Client: The target is a TPR repeat-containing protein from Nitratireductor pacificus.

Target sequence: MMHEELKPTEQAAFDRANRGIELGVDAKHAQSLEEWRAATEIVGSGDVREDLAQWVKSGYGAALYDTGAYAEAIEIALETLQWSEAQRSVLSLLTVARSQLALGYTDAAKPYLQKIHERIGADIYEQFEDDKHATIRSAL

Starting minibinder: MRSIRIKVKNEAKQLAPFYKKVGGEARAQLLKLLKKIVRKLLPDGEDEDIEELIKEVLEELEQ

Backbone model:
Amino acid sequence: MMHEELKPTEQAAFDRANRGIELGVDAKHAQSLEEWRAATEIVGSGDVREDLAQWVKSGYGAALYDTGAYAEAIEIALETLQWSEAQRSVLSLLTVARSQLALGYTDAAKPYLQKIHERIGADIYEQFEDDKHATIRSAL
Amino acid sequence: MRSIRIKVKNEAKQLAPFYKKVGGEARAQLLKLLKKIVRKLLPDGEDEDIEELIKEVLEELEQ
Repeated sequence: MMHEELKPTEQAAFDRANRGIELGVDAKHAQSLEEWRAATEIVGSGDVREDLAQWVKSGYGAALYDTGAYAEAIEIALETLQWSEAQRSVLSLLTVARSQLALGYTDAAKPYLQKIHERIGADIYEQFEDDKHATIRSAL
Repeated sequence: MRSIRIKVKNEAKQLAPFYKKVGGEARAQLLKLLKKIVRKLLPDGEDEDIEELIKEVLEELEQ
């Protein structure tokens, strides 16, 4: 039913993604992105669990956003959006909305902001910098 | 303290979708990572507060 252990390839991607998370918490976003990129390359080679591949890619999208690679972050996050929502996670939605707002695409961000608000309510404001809050209020 | 809790929850939400689907060793690795994150963010935090935050995050991950 559940798989208890990861194959060596899966374990390698998992370890790199965990390093990416740790580095991201330390605000070492460039180093974090390189770990997430390596993890994404591993899962992209195939022969890995689909849930791991989707999870790694969703984290990679967020790491792209953290470095300012907004267009690429949108592209990657859209690929994982359906999976992320099925897991009741707003991570991919946040990556898309945050990146679109950073690019000035306020109208494009509105449906994503509305969906995030449907999921987490007022907690949406904690997910964005203060200077985005007026824009979010207008979109909701 | 509130902003730190939000930060830990945001990072843990990257873990949540996969955490429910992995077995004991991988789950233990995720727990160790969460503990490292919390200790970095709360170096002077009391053990009771750290454990409560981890418990809250783990409960969210299992939903």

Consultant: All the structures and outcomes here are computed, and none has been confirmed by experiment.

Client: The first candidate makes the edits L30M and E62V. The binder's Leu30, in helix 2, rests on target Phe14, while its Glu62, in helix 3, has no lasting contact.

Consultant: This is a far better predicted binder and becomes the working design. Met30 keeps target Phe14 and also reaches target Trp55, while Val62 stays out of the interface. A longer, flexible side chain spanning both aromatic rings is the likely benefit, though the edits come together.

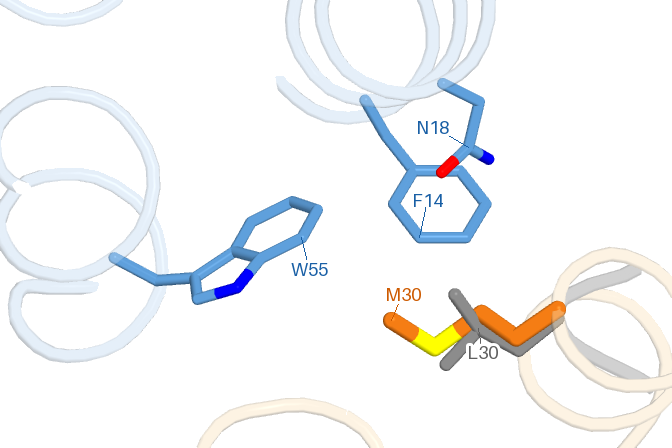
L30M beside target Phe14 and Trp55, with the old side chain gray, the new one orange and target residues blue. The close-ups each come from a single predicted structure, whose polar contacts are dashed; the text goes by what most predictions agree on, which may be fewer bonds.

Client: What about Q14I, A26L and G45M? Gln14, in helix 1, touches target Ile21 and has a backbone hydrogen bond to Trp55. Ala26, in helix 2, meets target Leu6 and Phe14. Loop residue Gly45 has no regular partner.

Consultant: The candidate ranks far worse. Ile14 adds target Trp36 and Leu26 keeps alanine's partners, but binder Lys21 loses its backbone hydrogen bonds to target His3 and Arg49. The new side chains may shift how the binder sits.

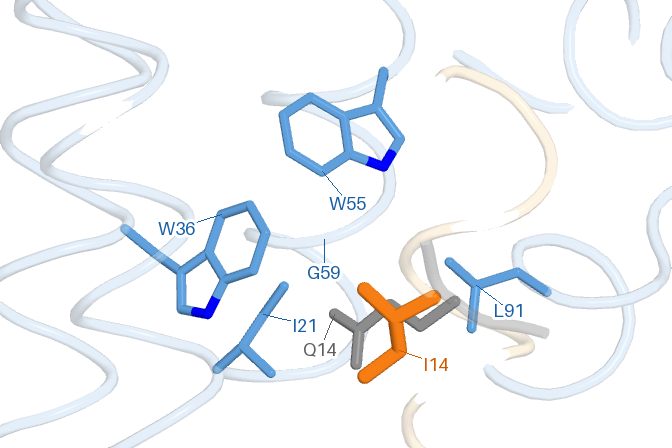
Q14I among target Ile21, Trp36 and Trp55.

Client: Next come N10T and K40E. Asn10, in helix 1, hydrogen-bonds to target Gln127, and Lys40, in helix 2, forms salt bridges with target Glu22 and Asp26.

Consultant: Together they are predicted to weaken binding greatly. Thr10 only grazes target Gln127, and Glu40 brings a negative charge close to both acids. Repulsion and the missing hydrogen bond could each contribute.

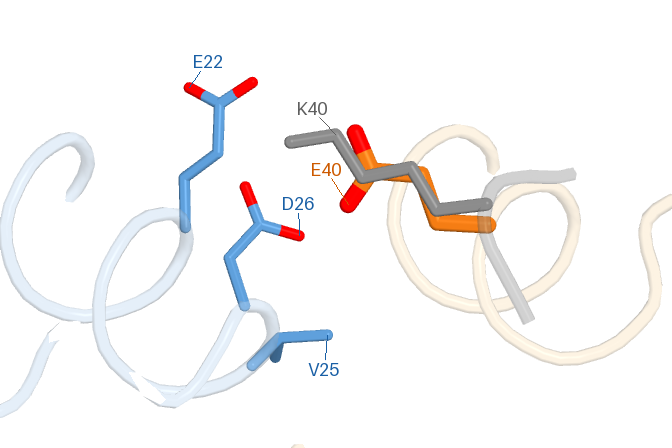
K40E near target Glu22, Val25 and Asp26.

Client: And F18V with A26Y? Phe18, in helix 1, nestles among target Phe14, Arg49, Asp51, Leu52 and Trp55, while Ala26 lies against target Leu6 and Phe14.

Consultant: It ranks far worse, with no reliable placement of the binder, so new contacts cannot be described. Plausibly valine leaves the ring's pocket underfilled, while tyrosine crowds the space alanine occupies.

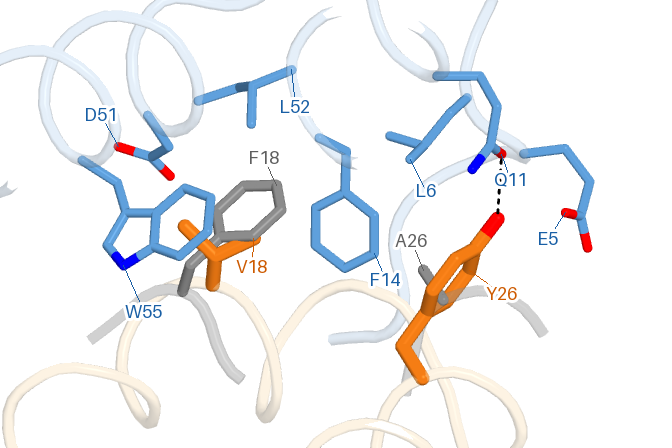
F18V and A26Y with target Leu6, Phe14, Leu52 and Trp55.

Client: How do K13Y and K40Y fare? Lys13, in helix 1, just brushes target Gln127, and Lys40 pairs with target Glu22 and Asp26.

Consultant: This is expected to be a much weaker binder. Tyr13 gains target Val90 and a backbone hydrogen bond to Ser89, but Tyr40 trades both salt bridges for contact with target Val25. Binder Asn10 also loses its hydrogen bond, so the losses seem to outweigh the new packing.

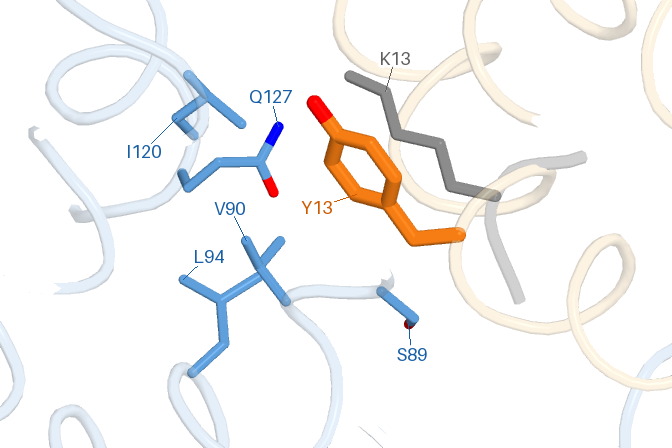
K13Y beside target Ser89, Val90 and Gln127.

Client: Consider L33M and K36R, both in helix 2. Leu33 lies on target Asn18 and Ile21, and Lys36 leans on target Glu22, forming a salt bridge.

Consultant: The result is a far poorer predicted binder. Met33 adds target Glu22 and Arg36 keeps the bridge, but binder Lys40 loses its own bridge to that acid. Even conservative edits may disturb neighbors that share a partner.

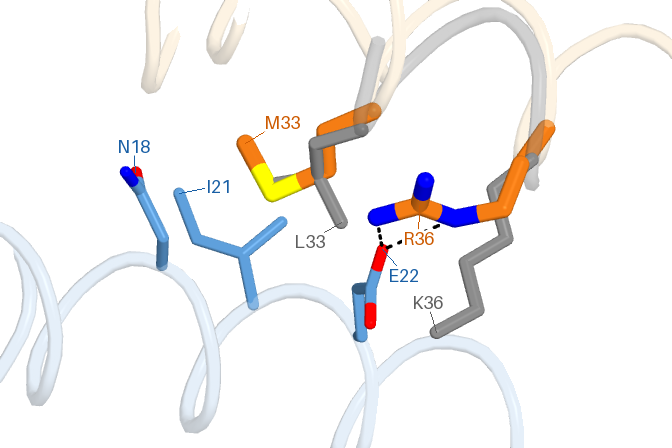
L33M and K36R with target Asn18, Ile21 and Glu22.

Client: What of L15F, K21Y and I37R? In helix 1, Leu15 touches target Ile21, and Lys21 meets target Asp51 with backbone hydrogen bonds to His3 and Arg49. In helix 2, Ile37 covers target Val25.

Consultant: That candidate ranks far worse, and its position on the target is too uncertain to read contacts from. Extra bulk or a charge against hydrophobic target Val25 might be responsible.

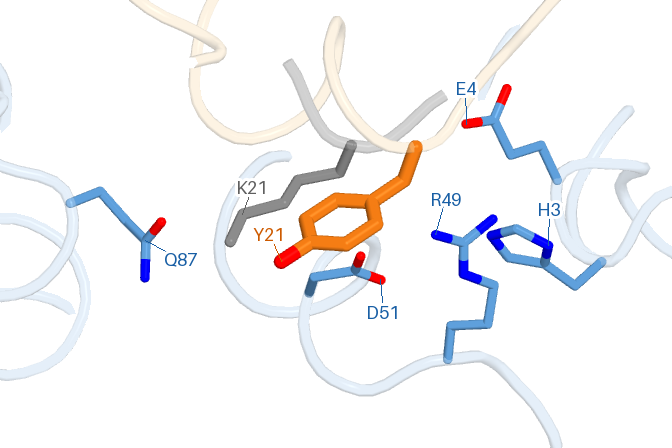
K21Y near target His3, Arg49 and Asp51.

Client: Take N10Q, Q14I and L33V. On the target, Asn10 bonds to Gln127, Gln14 engages Ile21 and Trp55, and Leu33 contacts Asn18 and Ile21.

Consultant: It is predicted to bind much more weakly. Gln10 switches to the backbone of target Glu126, Ile14 adds target Trp36 and Leu91, and Val33 keeps leucine's partners. Binder Lys36 and Lys40 both lose contacts with target Glu22, which may be part of the cost.

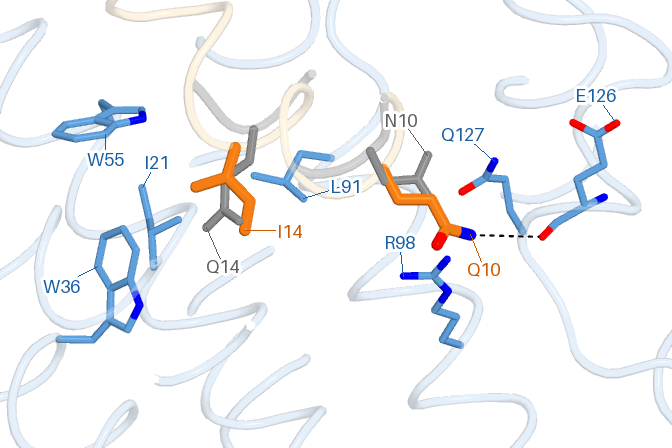
Q14I and N10Q with target Trp36, Leu91, Glu126 and Gln127.

Client: Suppose Q14I and A26L come with L42I. Gln14 meets target Ile21 and Trp55, Ala26 meets target Leu6 and Phe14, and loop residue Leu42 has no stable contact.

Consultant: This ranks worse. Ile14 picks up target Trp36, but binder Lys21 loses both backbone hydrogen bonds and binder Gln29 loses its bond to target Gln11. Added hydrophobic contact apparently fails to repay those polar links.

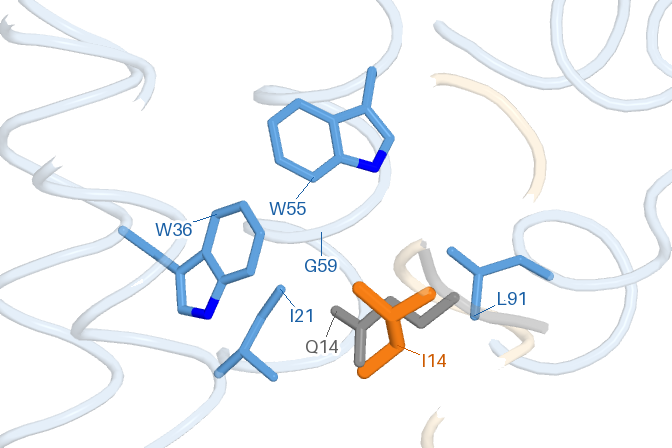
Q14I with target Ile21, Trp36 and Trp55.

Client: What happens with Q14V, L15Y and V22Y? Gln14 and Leu15 share target Ile21, and loop residue Val22 skims target His3 and Arg49.

Consultant: Predicted binding is far weaker. Val14 packs against target Trp55, Tyr15 hydrogen-bonds to target Asn18, and Tyr22 lies on target Leu6 and Arg49. However, binder Phe18 and Lys21 both lose Arg49, suggesting that new contacts displace existing ones.

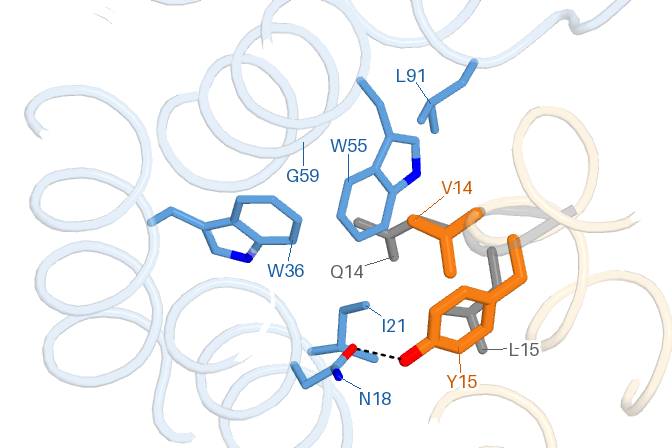
Q14V and L15Y beside target Asn18, Ile21 and Trp55.

Client: And G23A, Q29S and L33F? Loop residue Gly23 hardly reaches target His3. Gln29, in helix 2, bonds to target Gln11 and rests on Phe14, while Leu33 sits on target Asn18 and Ile21.

Consultant: The candidate ranks far worse and yields no dependable bound structure. Serine may be too short to reach target Gln11, or phenylalanine too large for its site, but there are no contacts to settle it.

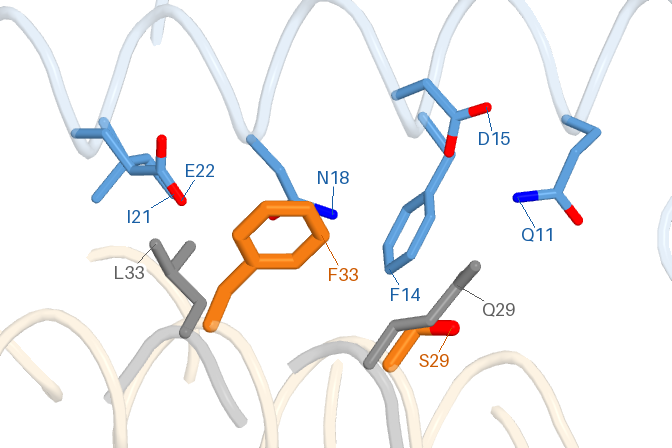
L33F and Q29S with target Gln11, Phe14, Asn18 and Ile21.

Client: Next are E11T and K40M. Glu11, in helix 1, touches target Val25, and Lys40 bridges to target Glu22 and Asp26.

Consultant: This is predicted to bind more tightly, and both edits enter the working design. Thr11 makes only glancing contact, while Met40 lies along target Glu22, Val25 and Asp26. The salt bridges thus appear dispensable when a flexible, uncharged chain covers that patch. Removing Glu11 from near an acidic surface may also help.

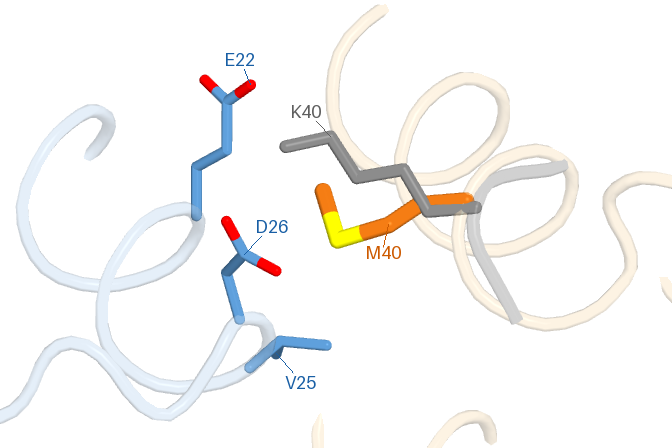
K40M beside target Glu22, Val25 and Asp26.

Client: How about E25K and Q29E? Glu25, in helix 2, grazes target Glu5, and Gln29 engages target Gln11 and Phe14.

Consultant: The ranking is essentially unchanged, so neither is kept. Lys25 finds no steady partner, and Glu29 retains both contacts but sits near the negative charge of target Asp15. Either both edits matter little or their effects cancel.

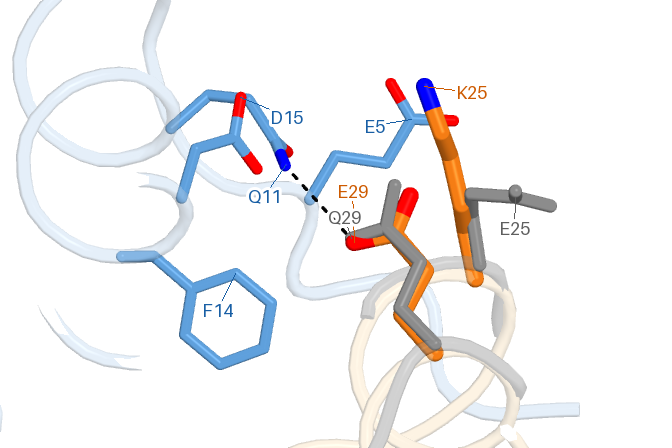
Q29E and E25K with target Glu5, Gln11, Phe14 and Asp15.

Client: What do L15V, E25K and Q63R do? Leu15 contacts target Ile21, Glu25 brushes target Glu5, and the binder's terminal Gln63 has no lasting contact.

Consultant: They are predicted to strengthen binding, and all three join the working design. Val15 and Lys25 touch the target only lightly, and Arg63 stays free. Binder Gln29 gains a hydrogen bond to target Asp15. That bond or added positive charge facing an acidic target could help, but no single edit is isolated.

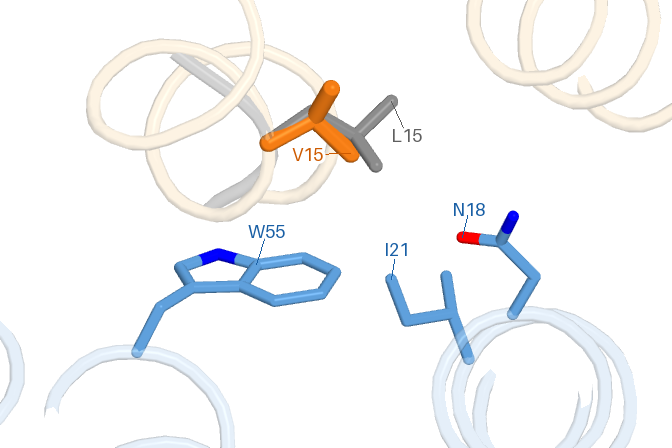
L15V near target Asn18, Ile21 and Trp55.

Client: What if Q14I and A26L come alone? Gln14 now touches target Leu91 and keeps its backbone bond to Trp55. Ala26 still meets target Leu6 and Phe14.

Consultant: The pair gives a far poorer predicted binder. Ile14 adds target Ile21 and Trp36, and Leu26 adds target Glu4. Yet binder Lys21 loses both backbone hydrogen bonds, as it does whenever these edits are paired, which suggests the end of helix 1 is displaced.

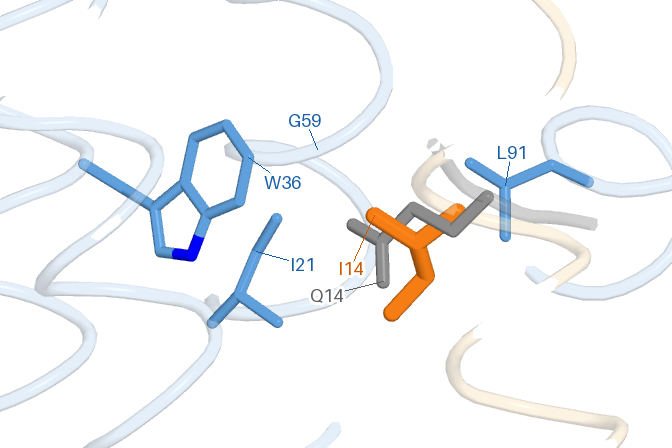
Q14I among target Ile21, Trp36 and Leu91.

Client: And K13Q with Q29E? Lys13 has no steady partner, while Gln29 bonds to target Gln11 and Asp15 and rests on Phe14.

Consultant: It ranks about the same, and the working design stands. Gln13 stays unengaged, and Glu29 keeps target Gln11 and Phe14 while trading the Asp15 bond for a nearby like charge. That bond therefore seems to count for little.

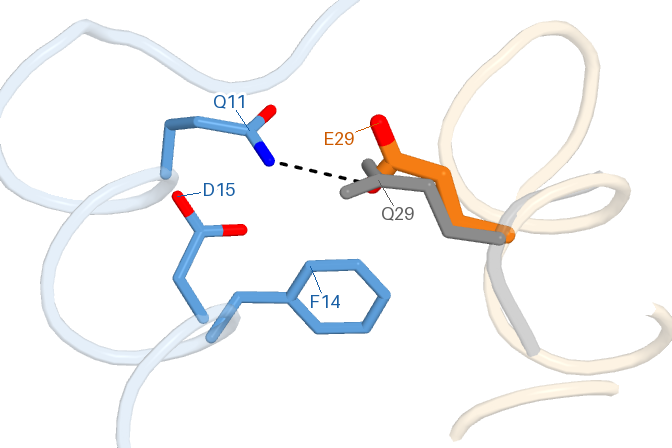
Q29E beside target Gln11, Phe14 and Asp15.

Client: Consider K20Q, Q29E and L33V. Lys20, in helix 1, skims target His3, Gln29 has those same partners, and Leu33 now spans target Asn18, Ile21 and Glu22.

Consultant: This is expected to be a much weaker binder. Gln20 remains peripheral, Glu29 behaves as before, and Val33 loses target Ile21. Since Q29E appears tolerated elsewhere, shortening Leu33 is the likeliest cause, although K20Q is not ruled out.

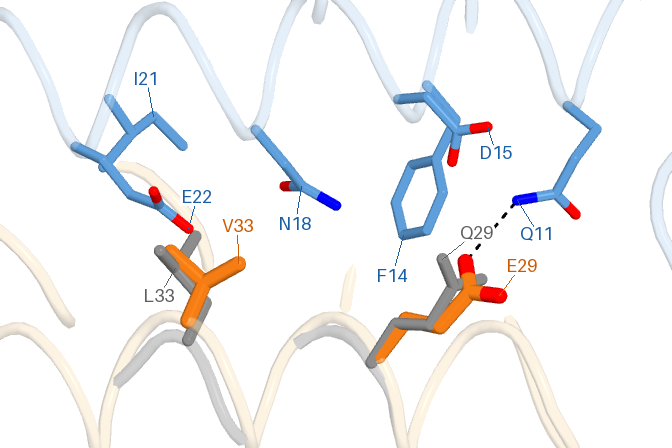
Q29E and L33V with target Gln11, Asp15, Asn18 and Ile21.

Client: What about Q14R, M30L and L33F? Gln14 meets target Trp55 and Leu91, Met30 spans target Phe14 and Trp55, and Leu33 covers target Asn18, Ile21 and Glu22.

Consultant: It ranks far worse. Arg14 swaps target Leu91 for Ile21, and Phe33 keeps leucine's partners, but binder Leu30 and Ala26 lose their packing. Leucine at 30 does reach target Phe14 in the starting design, so the bulkier edits may be lifting this part of helix 2 away.

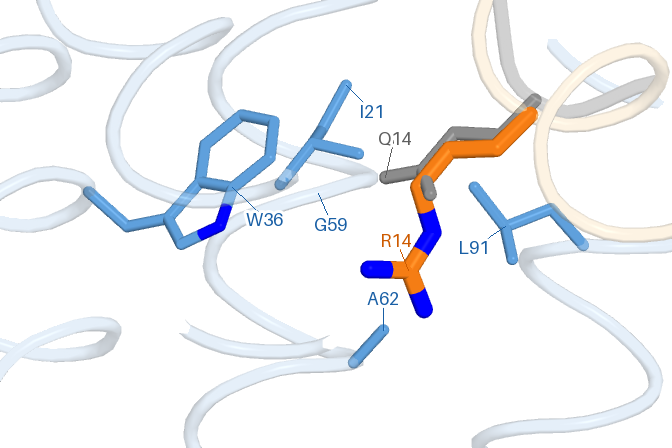
Q14R near target Ile21, Trp36 and Leu91.

Client: How do Q14I and Q29E fare? Gln14 contacts target Trp55 and Leu91, and Gln29 contacts target Gln11, Phe14 and Asp15.

Consultant: The candidate is predicted to bind more weakly. Ile14 adds target Ile21, and Glu29 again sits near target Asp15. Given the two neutral results with Q29E, suspicion falls on Q14I, though its contacts do not explain why.

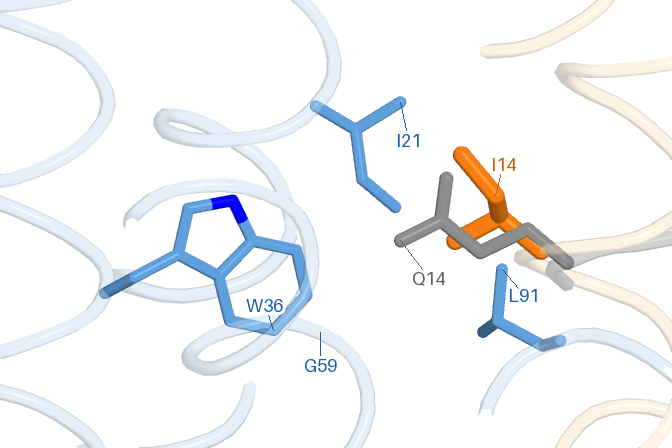
Q14I beside target Ile21, Trp36 and Leu91.

Client: Which design comes out best overall?

Consultant: The working design carrying E11T, L15V, E25K, L30M, K40M, E62V and Q63R. It is a far better predicted binder than the start, and its interface is modelled with confidence.

Final sequence: MRSIRIKVKNTAKQVAPFYKKVGGKARAQMLKLLKKIVRMLLPDGEDEDIEELIKEVLEELVR

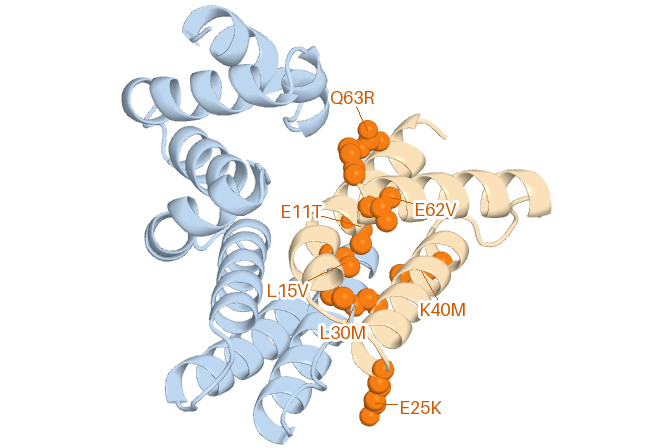
The final complex, with the target pale blue, the binder pale orange and side chains that differ from the start as orange spheres.

Client: So what does this target want from a binder?

Consultant: The predictions favor two helices closing around target Phe14 and Trp55, with an aromatic Phe18 and a flexible Met30 touching both rings and a small Ala26 alongside. Along binder helix 2, they favor leucine at 33, Lys36 paired with target Glu22, and hydrophobic Ile37 and Leu41 over target Val25. Methionine suits position 40, while 29 accepts glutamine or glutamate to bond with target Gln11.

In binder helix 1, the favored design keeps Asn10 bonded to target Gln127, Gln14 at target Trp55, and Lys21 with its backbone bonds to target His3 and Arg49. Ile6 against target Glu126 and Pro17 against target Trp83 and Gln87 complete that face, though neither is varied.

The predictions disfavor candidates that replace Gln14 or Leu33, shrink Phe18, enlarge Ala26, put an aromatic ring at 15, or place glutamate or tyrosine at 40. Those edits always come with others, so each warning is an inference. Above all, avoid adding bulk that gains a new contact at the expense of established ones.